Engineer: The target is a barstar family protein from Mycobacteriales.

Target sequence: MSALRARLQDTGYVVRDVRAAKMTTVAGVFDEFAAALQFPFYFGENKDAFDECLADLDDFVGLAFGYVVMVRDAELLLAAEPQQRVWFFDAMDCAARVWAARPTPIAFRVVLQGVPARIRQGFSGEDLPTLRLPS

Starting binder sequence: SNPPKFQVQFPKGVPPSISDAILYLFLMIDAVDEIADKKNLSDDEIKKLVKELVDVNSETIEKIFGPFGITLDDVIDIVIKIVLEDKRKKQ

The two are predicted to dock like this:
């Protein structure tokens, strides 16, 4: 894991870890992302402000080759508010599209660790790329 | 079925970029490095593991790397090279 972070950072990525155990609610998502991505002190902690901050990462953590948010223990993500998982993945998709639309496109990606296969199938109209270990 | 080691949230309807290929490549290397270290795998065992990993994930690898003309065999060769380099540096 630390070698992965170092490799990505050497390529020019900004890599930030967020802990799904701290993000069982929407409020937890706001707090964990604000800390990891250095959202400004005046961050209003609402969905609109969250979207705006995700579009301004170059002001907070600097301009990068790409932005990667690593979600640990992803099965716990919004486990206390599972109906909000659609919102979260839509917000991540929206952020990725904003960065892709710049004159020089930049990748914004969320990498989920510890996701059961069935949770993944319930959130997207398109299958998300996975990496599976051999038996 | 086996739960995935990693899942990556790509934007809907946008083809993978070169940065996505690099990200996925590094995820593969990290996964193989972890297993090779944990099980103290030989060079030959590492080569076998990489071939198996690429086989299990072949559809995803083709979707990500195929548009750039990078084949499954190319991915196998690259991952093996870097994992064996990582192993030598640890010894």
């Amino acid at each position: 894991m630390s070698a992965l972070r170092a490799r990505l950072q050497d390529t020019g990525y900004v890599v930030r870890d967020v802990r799904a155990a701290k993000m069982t609610t929407v409020a937890g998502v706001f707090d964990e992302f604000a800390a990891a991505l250095q959202f400004p002190f005046y961050f209003g902690e609402n969905k609109d402000a969250f979207d705006e901050c995700l579009a301004d990462l170059d002001d907070f953590v600097g301009l990068a080759f790409g932005y990667v948010v690593m979600v640990r223990d992803a099965e716990l993500l919004l486990a206390a508010e599972p109906q909000q998982r659609v919102w979260f993945f839509d917000a991540m998709d929206c952020a990725a599209r904003v960065w892709a639309a710049r004159p020089t496109p930049i990748a914004f990606r969320v990498v989920l660790q510890g996701v059961p296969a069935r949770i993944r199938q319930g959130f997207s109209g398109e299958d998300l790329p996975t990496l599976r270990l051999p038996s | 079925s086996n739960p995935p080691k990693f899942q990556v949230q790509f934007p809907k309807g946008v083809p993978p970029s070169i940065s996505d290929a690099i990200l996925y490549l590094f995820l593969m290397i990290d996964a193989v490095d972890e297993i090779a270290d944990k099980k103290n795998l030989s060079d030959d065992e590492i080569k076998k593991l990489v071939k198996e990993l690429v086989d299990v994930n072949s559809e995803t690898i083709e979707k990500i790397f195929g548009p750039f003309g990078i084949t499954l065999d190319d991915v196998i060769d690259i991952v093996i090279k870097i994992v064996l380099e990582d192993k030598r540096k640890k010894q």

Analyst: All structures and outcomes here are computed predictions, and none is a laboratory measurement.

Engineer: Does F26W/D30N bring stronger predicted binding than the starting design?

Analyst: No, predicted binding weakens. On the binder's first helix, Trp26 lies against target Arg7 and Leu8 just as Phe26 does, so its larger ring finds no new partner. Asn30 still touches target Leu4 but lacks the aspartate's hydrogen bond to the Met1 backbone. Either change could be responsible, and the starting sequence remains the working design.

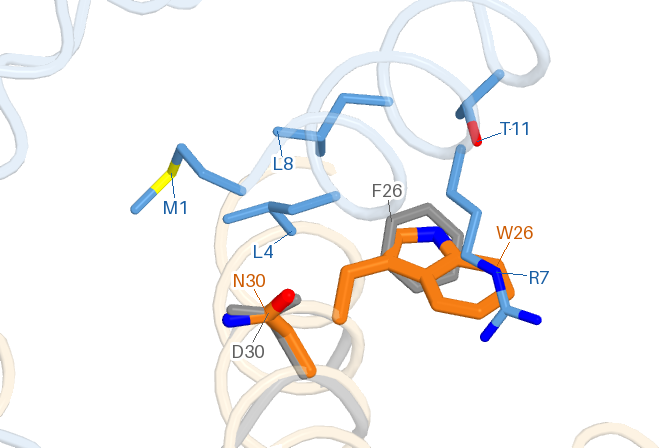
F26W/D30N near target Met1, Leu4, Arg7 and Leu8, with old side chains gray, new ones orange and target residues blue. Only one of the repeated predictions is pictured each time, with dashes for its possible hydrogen bonds; some don't hold up in repeat predictions, and the text doesn't count them.

Engineer: Is the Q7I/S19Q mutant expected to enhance binding?

Analyst: Yes, it enhances predicted binding. In the binder's N-terminal loop, Ile7 keeps the backbone hydrogen bond to target Leu112 and sits among Leu112, Val115 and Leu128, greasy neighbors that plausibly suit it. On the first helix, Gln19 reaches farther than serine, touching target Ala107 and hydrogen bonding to the backbones of Phe65 and Pro105. Both changes enter the working design.

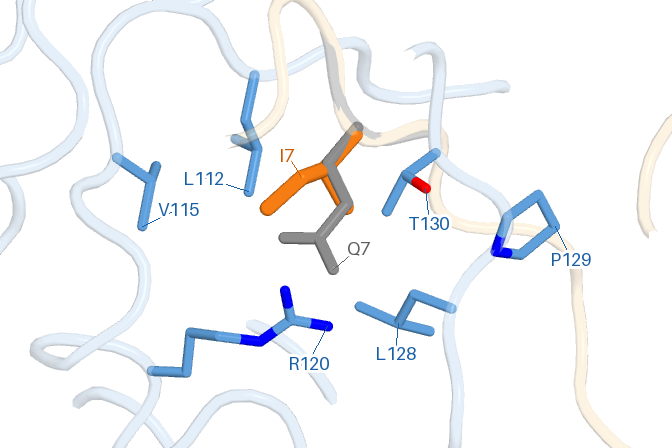
Q7I among target Leu112, Val115, Arg120 and Leu128.

Engineer: Is the modelled interaction likely to be reinforced by Q9I/Q19K?

Analyst: Yes, likely reinforced. Binder position 9 gives up a hydrogen bond to the target's Phe89 backbone, but isoleucine nestles among Phe88, Phe89, Met92, Val110 and Leu112. Filling that hydrophobic pocket may be worth more than the lost bond. Binder Lys19 preserves the bonds to the target's Phe65 and Pro105 backbones. Both changes are carried forward.

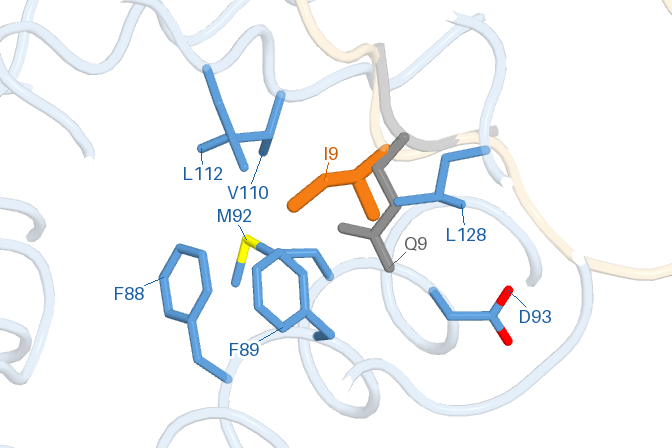
Q9I beside target Phe88, Phe89, Met92, Val110 and Leu112.

Engineer: Is I22Q/L23K a predicted improvement over the working design?

Analyst: No, it's a large step backward in the predictions. On the binder's first helix, Ile22 rests against target Thr11 and Phe65, which Gln22 only grazes. Lys23 loses leucine's contacts with target Leu8 and Val68 and puts a positive charge near Arg109. Lost hydrophobic packing and charge repulsion probably both contribute.

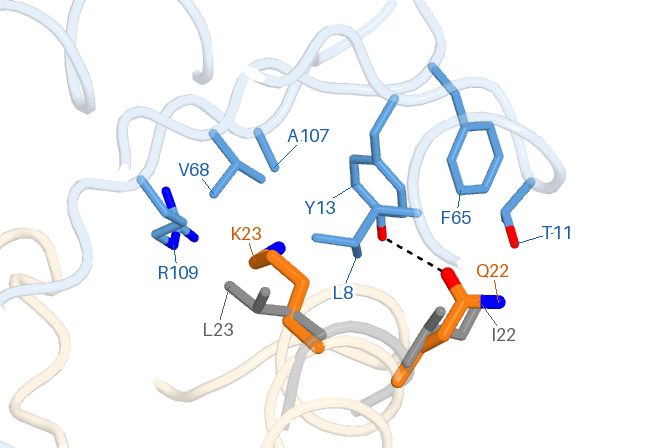
I22Q/L23K near target Leu8, Thr11, Phe65, Val68 and Arg109.

Engineer: Does V14P/D30Y hurt or help predicted binding?

Analyst: It is predicted to hurt. Binder Val14, in the loop, only brushes target Arg97 and Ala100, and proline makes no lasting contact. Binder Tyr30 touches target Leu4, as aspartate already does. Proline may constrain the loop awkwardly, but these contacts don't settle the cause.

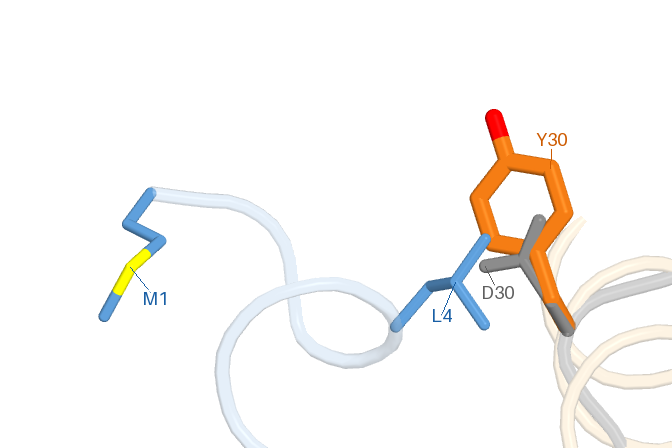
D30Y beside target Met1 and Leu4.

Engineer: Does F6R/D33E strengthen binding in the predictions?

Analyst: No, predicted binding weakens sharply. Binder Phe6 lies against target Val111, Gln113 and Leu131. Arg6 leaves that site and ends up near the like charge of target Arg132, while the loop's backbone hydrogen bonds switch partners. Binder Glu33 retains the salt bridge to target Arg7, so losing the ring is the likelier cause.

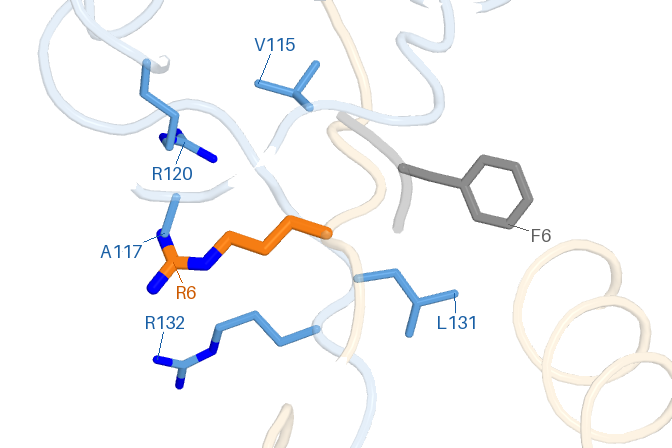
F6R near target Val115, Ala117 and Arg132, with the old binder laid onto the new pose.

Engineer: Should we expect the D20F/A31S mutant to enhance binding?

Analyst: No, it greatly reduces predicted binding, and the binder docks differently. Binder Asp20, on the first helix, forms a salt bridge with target Arg109, whereas Phe20 lands by Leu4, Arg5 and Leu8. Binder Ala31 has little contact to lose, and serine makes no consistent one. The salt bridge may help set the orientation.

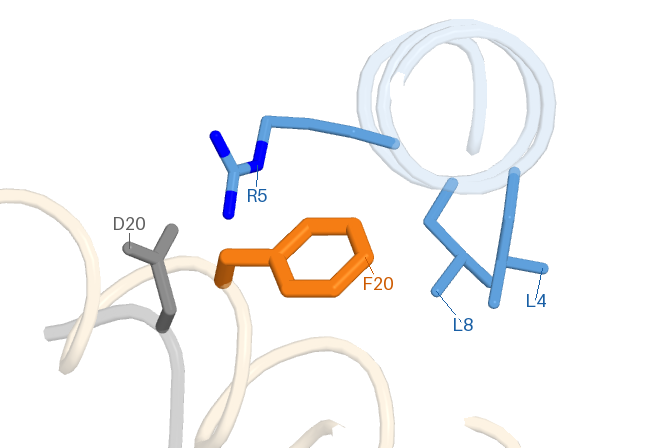
D20F near target Leu4, Arg5 and Leu8, with the old binder laid onto the new pose.

Engineer: Is F6I/D30V likely to reinforce the modelled interaction?

Analyst: No, it is likely undermined, and badly. Binder Ile6 holds on to target Leu131 but loses Val111 and Gln113, and binder Asn2 loses its hydrogen bonds to the target's tail. Binder Val30 adds contacts with target Met1 and Ala3. Hydrophobicity alone seems insufficient at position 6, though the paired change leaves some doubt.

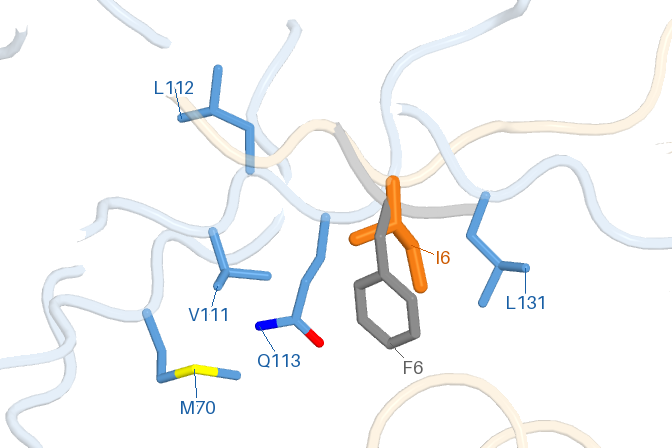
F6I near target Val111, Gln113 and Leu131.

Engineer: Do the predictions make I9Q/K19P an improvement?

Analyst: No, they make it a step backward. Binder Gln9 regains its bond to the target's Phe89 backbone but lets go of Phe88, Met92 and Leu112. Binder Pro19 has no side-chain donor for the target's Phe65 and Pro105 backbones. Either loss could account for the result.

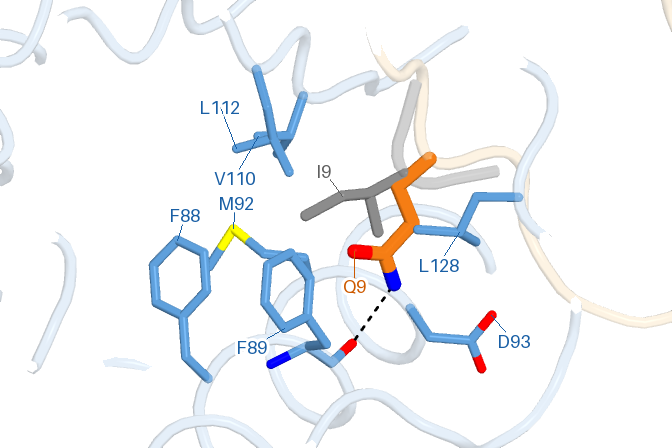
I9Q beside target Phe88, Phe89, Met92 and Leu112.

Engineer: Is F6Y/I9L expected to hurt or help binding?

Analyst: Neither, as predicted binding stays about level. Binder Tyr6 reproduces phenylalanine's contacts, consistent with a site that suits an aromatic ring. Binder Leu9 occupies the same pocket as isoleucine, trading target Phe88 for Leu128. The working design keeps Phe6 and Ile9.

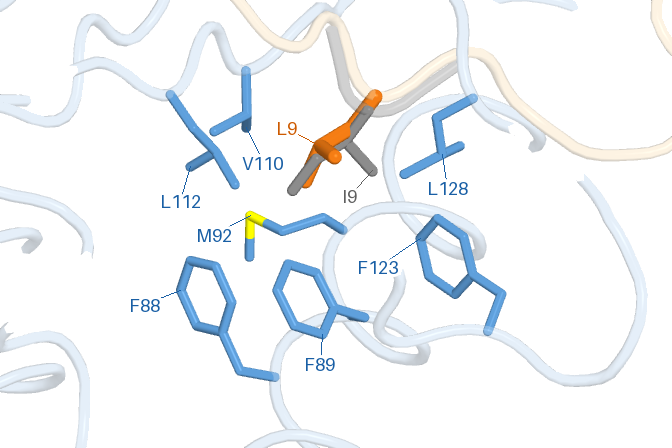
I9L among target Phe88, Phe89, Met92, Leu112 and Leu128.

Engineer: Does D20L/E52L give stronger predicted binding than the working design?

Analyst: No, predicted binding is far weaker, and the mutant has no reliable placement on the target. Binder Leu20 cannot form aspartate's salt bridge with target Arg109. Binder Glu52, on the second helix, normally touches target Pro134. Both mutants lacking Asp20 lose the original pose, which points to that charge, although each carries another change.

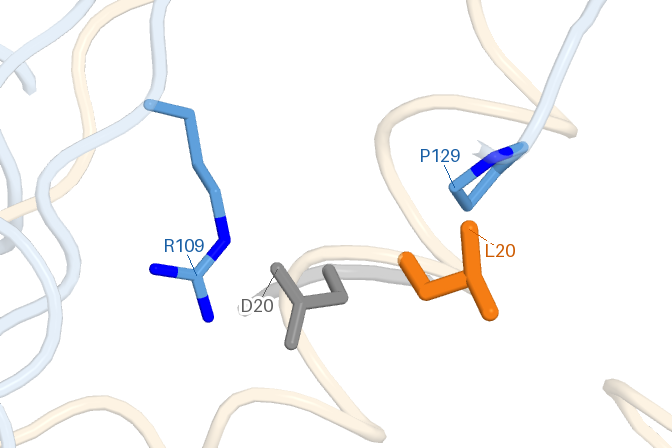
D20L near target Arg109 and Pro129, with the mutant laid onto the earlier design's pose.

Engineer: Does the V8F/K12T mutant enhance predicted binding?

Analyst: No, predicted binding is essentially unaltered. In the binder's loop, Phe8 keeps the backbone bond to target Pro129 and exchanges contact with Arg109 for Val111, Pro129 and Thr130. Binder Thr12 adds a side-chain hydrogen bond to target Asp93 but drops the backbone bond to Arg97. Gains and losses may cancel, and neither change is kept.

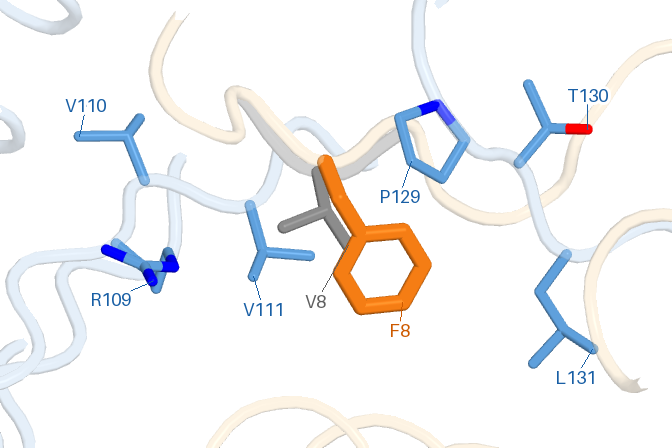
V8F near target Arg109, Val111, Pro129 and Thr130.

Engineer: Is the modelled interaction likely to be reinforced by I7M/I29V?

Analyst: No, likely left as is. Binder Met7 covers nearly the same target surface as isoleucine, missing Val115, and keeps the backbone bond to Leu112. Binder position 29 hardly reaches target Arg7 with either side chain. Both swaps conserve hydrophobic character, and the working design stays put.

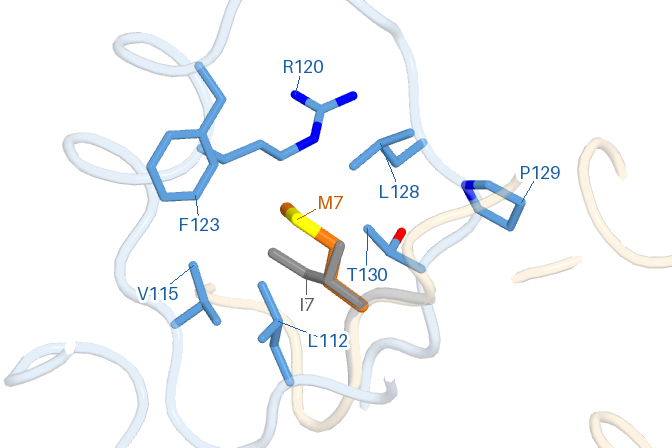
I7M among target Leu112, Val115, Arg120 and Leu128.

Engineer: Is K12F/G13W predicted to improve on the working design?

Analyst: No, it's a predicted step backward. Binder Lys12 hydrogen bonds through its backbone to target Asp93 and Arg97, and Phe12 loses those bonds. Binder Trp13 leans on Arg97, apparently without compensating. Bulky rings, one replacing a flexible glycine, may reshape this part of the loop.

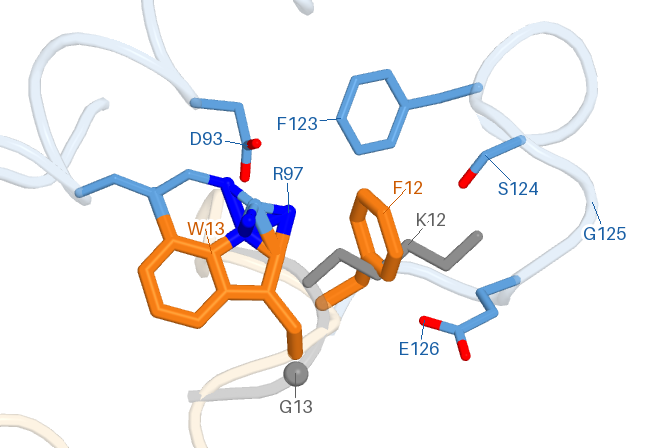
K12F/G13W near target Asp93, Arg97 and Glu126.

Engineer: Does K19E/A31E hurt or help in the predictions?

Analyst: It hurts predicted binding. Binder Glu19 still touches target Phe65 and Ala107, but a carboxylate cannot donate hydrogen bonds to the Phe65 and Pro105 carbonyls. Binder Glu31 brings a charge against the target's hydrophobic Leu133, which could also be costly.

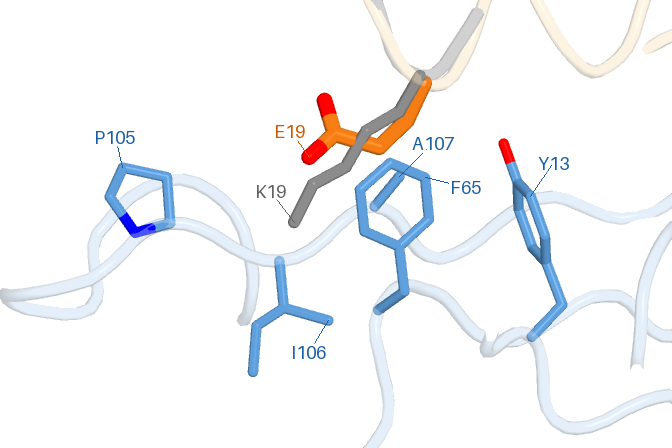
K19E beside target Tyr13, Phe65, Pro105 and Ala107.

Engineer: Does P3K/A31E bring stronger predicted binding?

Analyst: No, predicted binding drops steeply and the binder adopts another pose. Binder Pro3 lightly touches target Val115, Pro116, Ala117 and Arg132, whereas Lys3 turns up at Asp93. Binder Glu31 makes no stable contact. These contacts don't reveal which change drives the move.

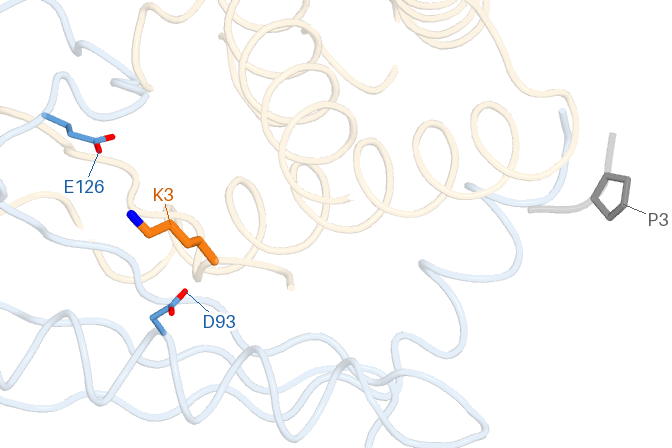
P3K near target Asp93 and Glu126, with the old binder laid onto the new pose.

Engineer: Which design comes out best overall?

Analyst: The working design, Q7I/Q9I/S19K relative to the start. It is predicted to bind better than the starting binder, with a confidently modelled interface.

Final sequence: SNPPKFIVIFPKGVPPSIKDAILYLFLMIDAVDEIADKKNLSDDEIKKLVKELVDVNSETIEKIFGPFGITLDDVIDIVIKIVLEDKRKKQ

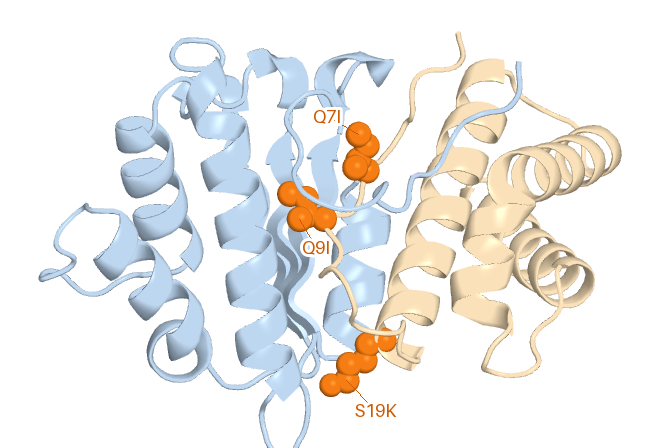
The final complex, with the target pale blue, the binder pale orange and side chains that differ from the start as orange spheres.

Engineer: What does this target want from a binder?

Analyst: Changes come in pairs, so individual preferences are inferences. The predictions favor an extended binder loop whose backbone bonds to target Val110, Leu112, Pro129 and Leu131. That loop does best with an aromatic ring at 6, isoleucine or methionine at 7, and isoleucine or leucine at 9 for the pocket around target Phe89 and Met92.

On the binder's first helix, they favor a long hydrogen-bond donor at 19, aspartate at 20 opposite target Arg109, and hydrophobic residues at 22 and 23. They disfavor positive charge at binder positions 6 and 23, replacing Asp20 with a greasy residue, bulky rings at 12 and 13 together, and probably glutamate at 31.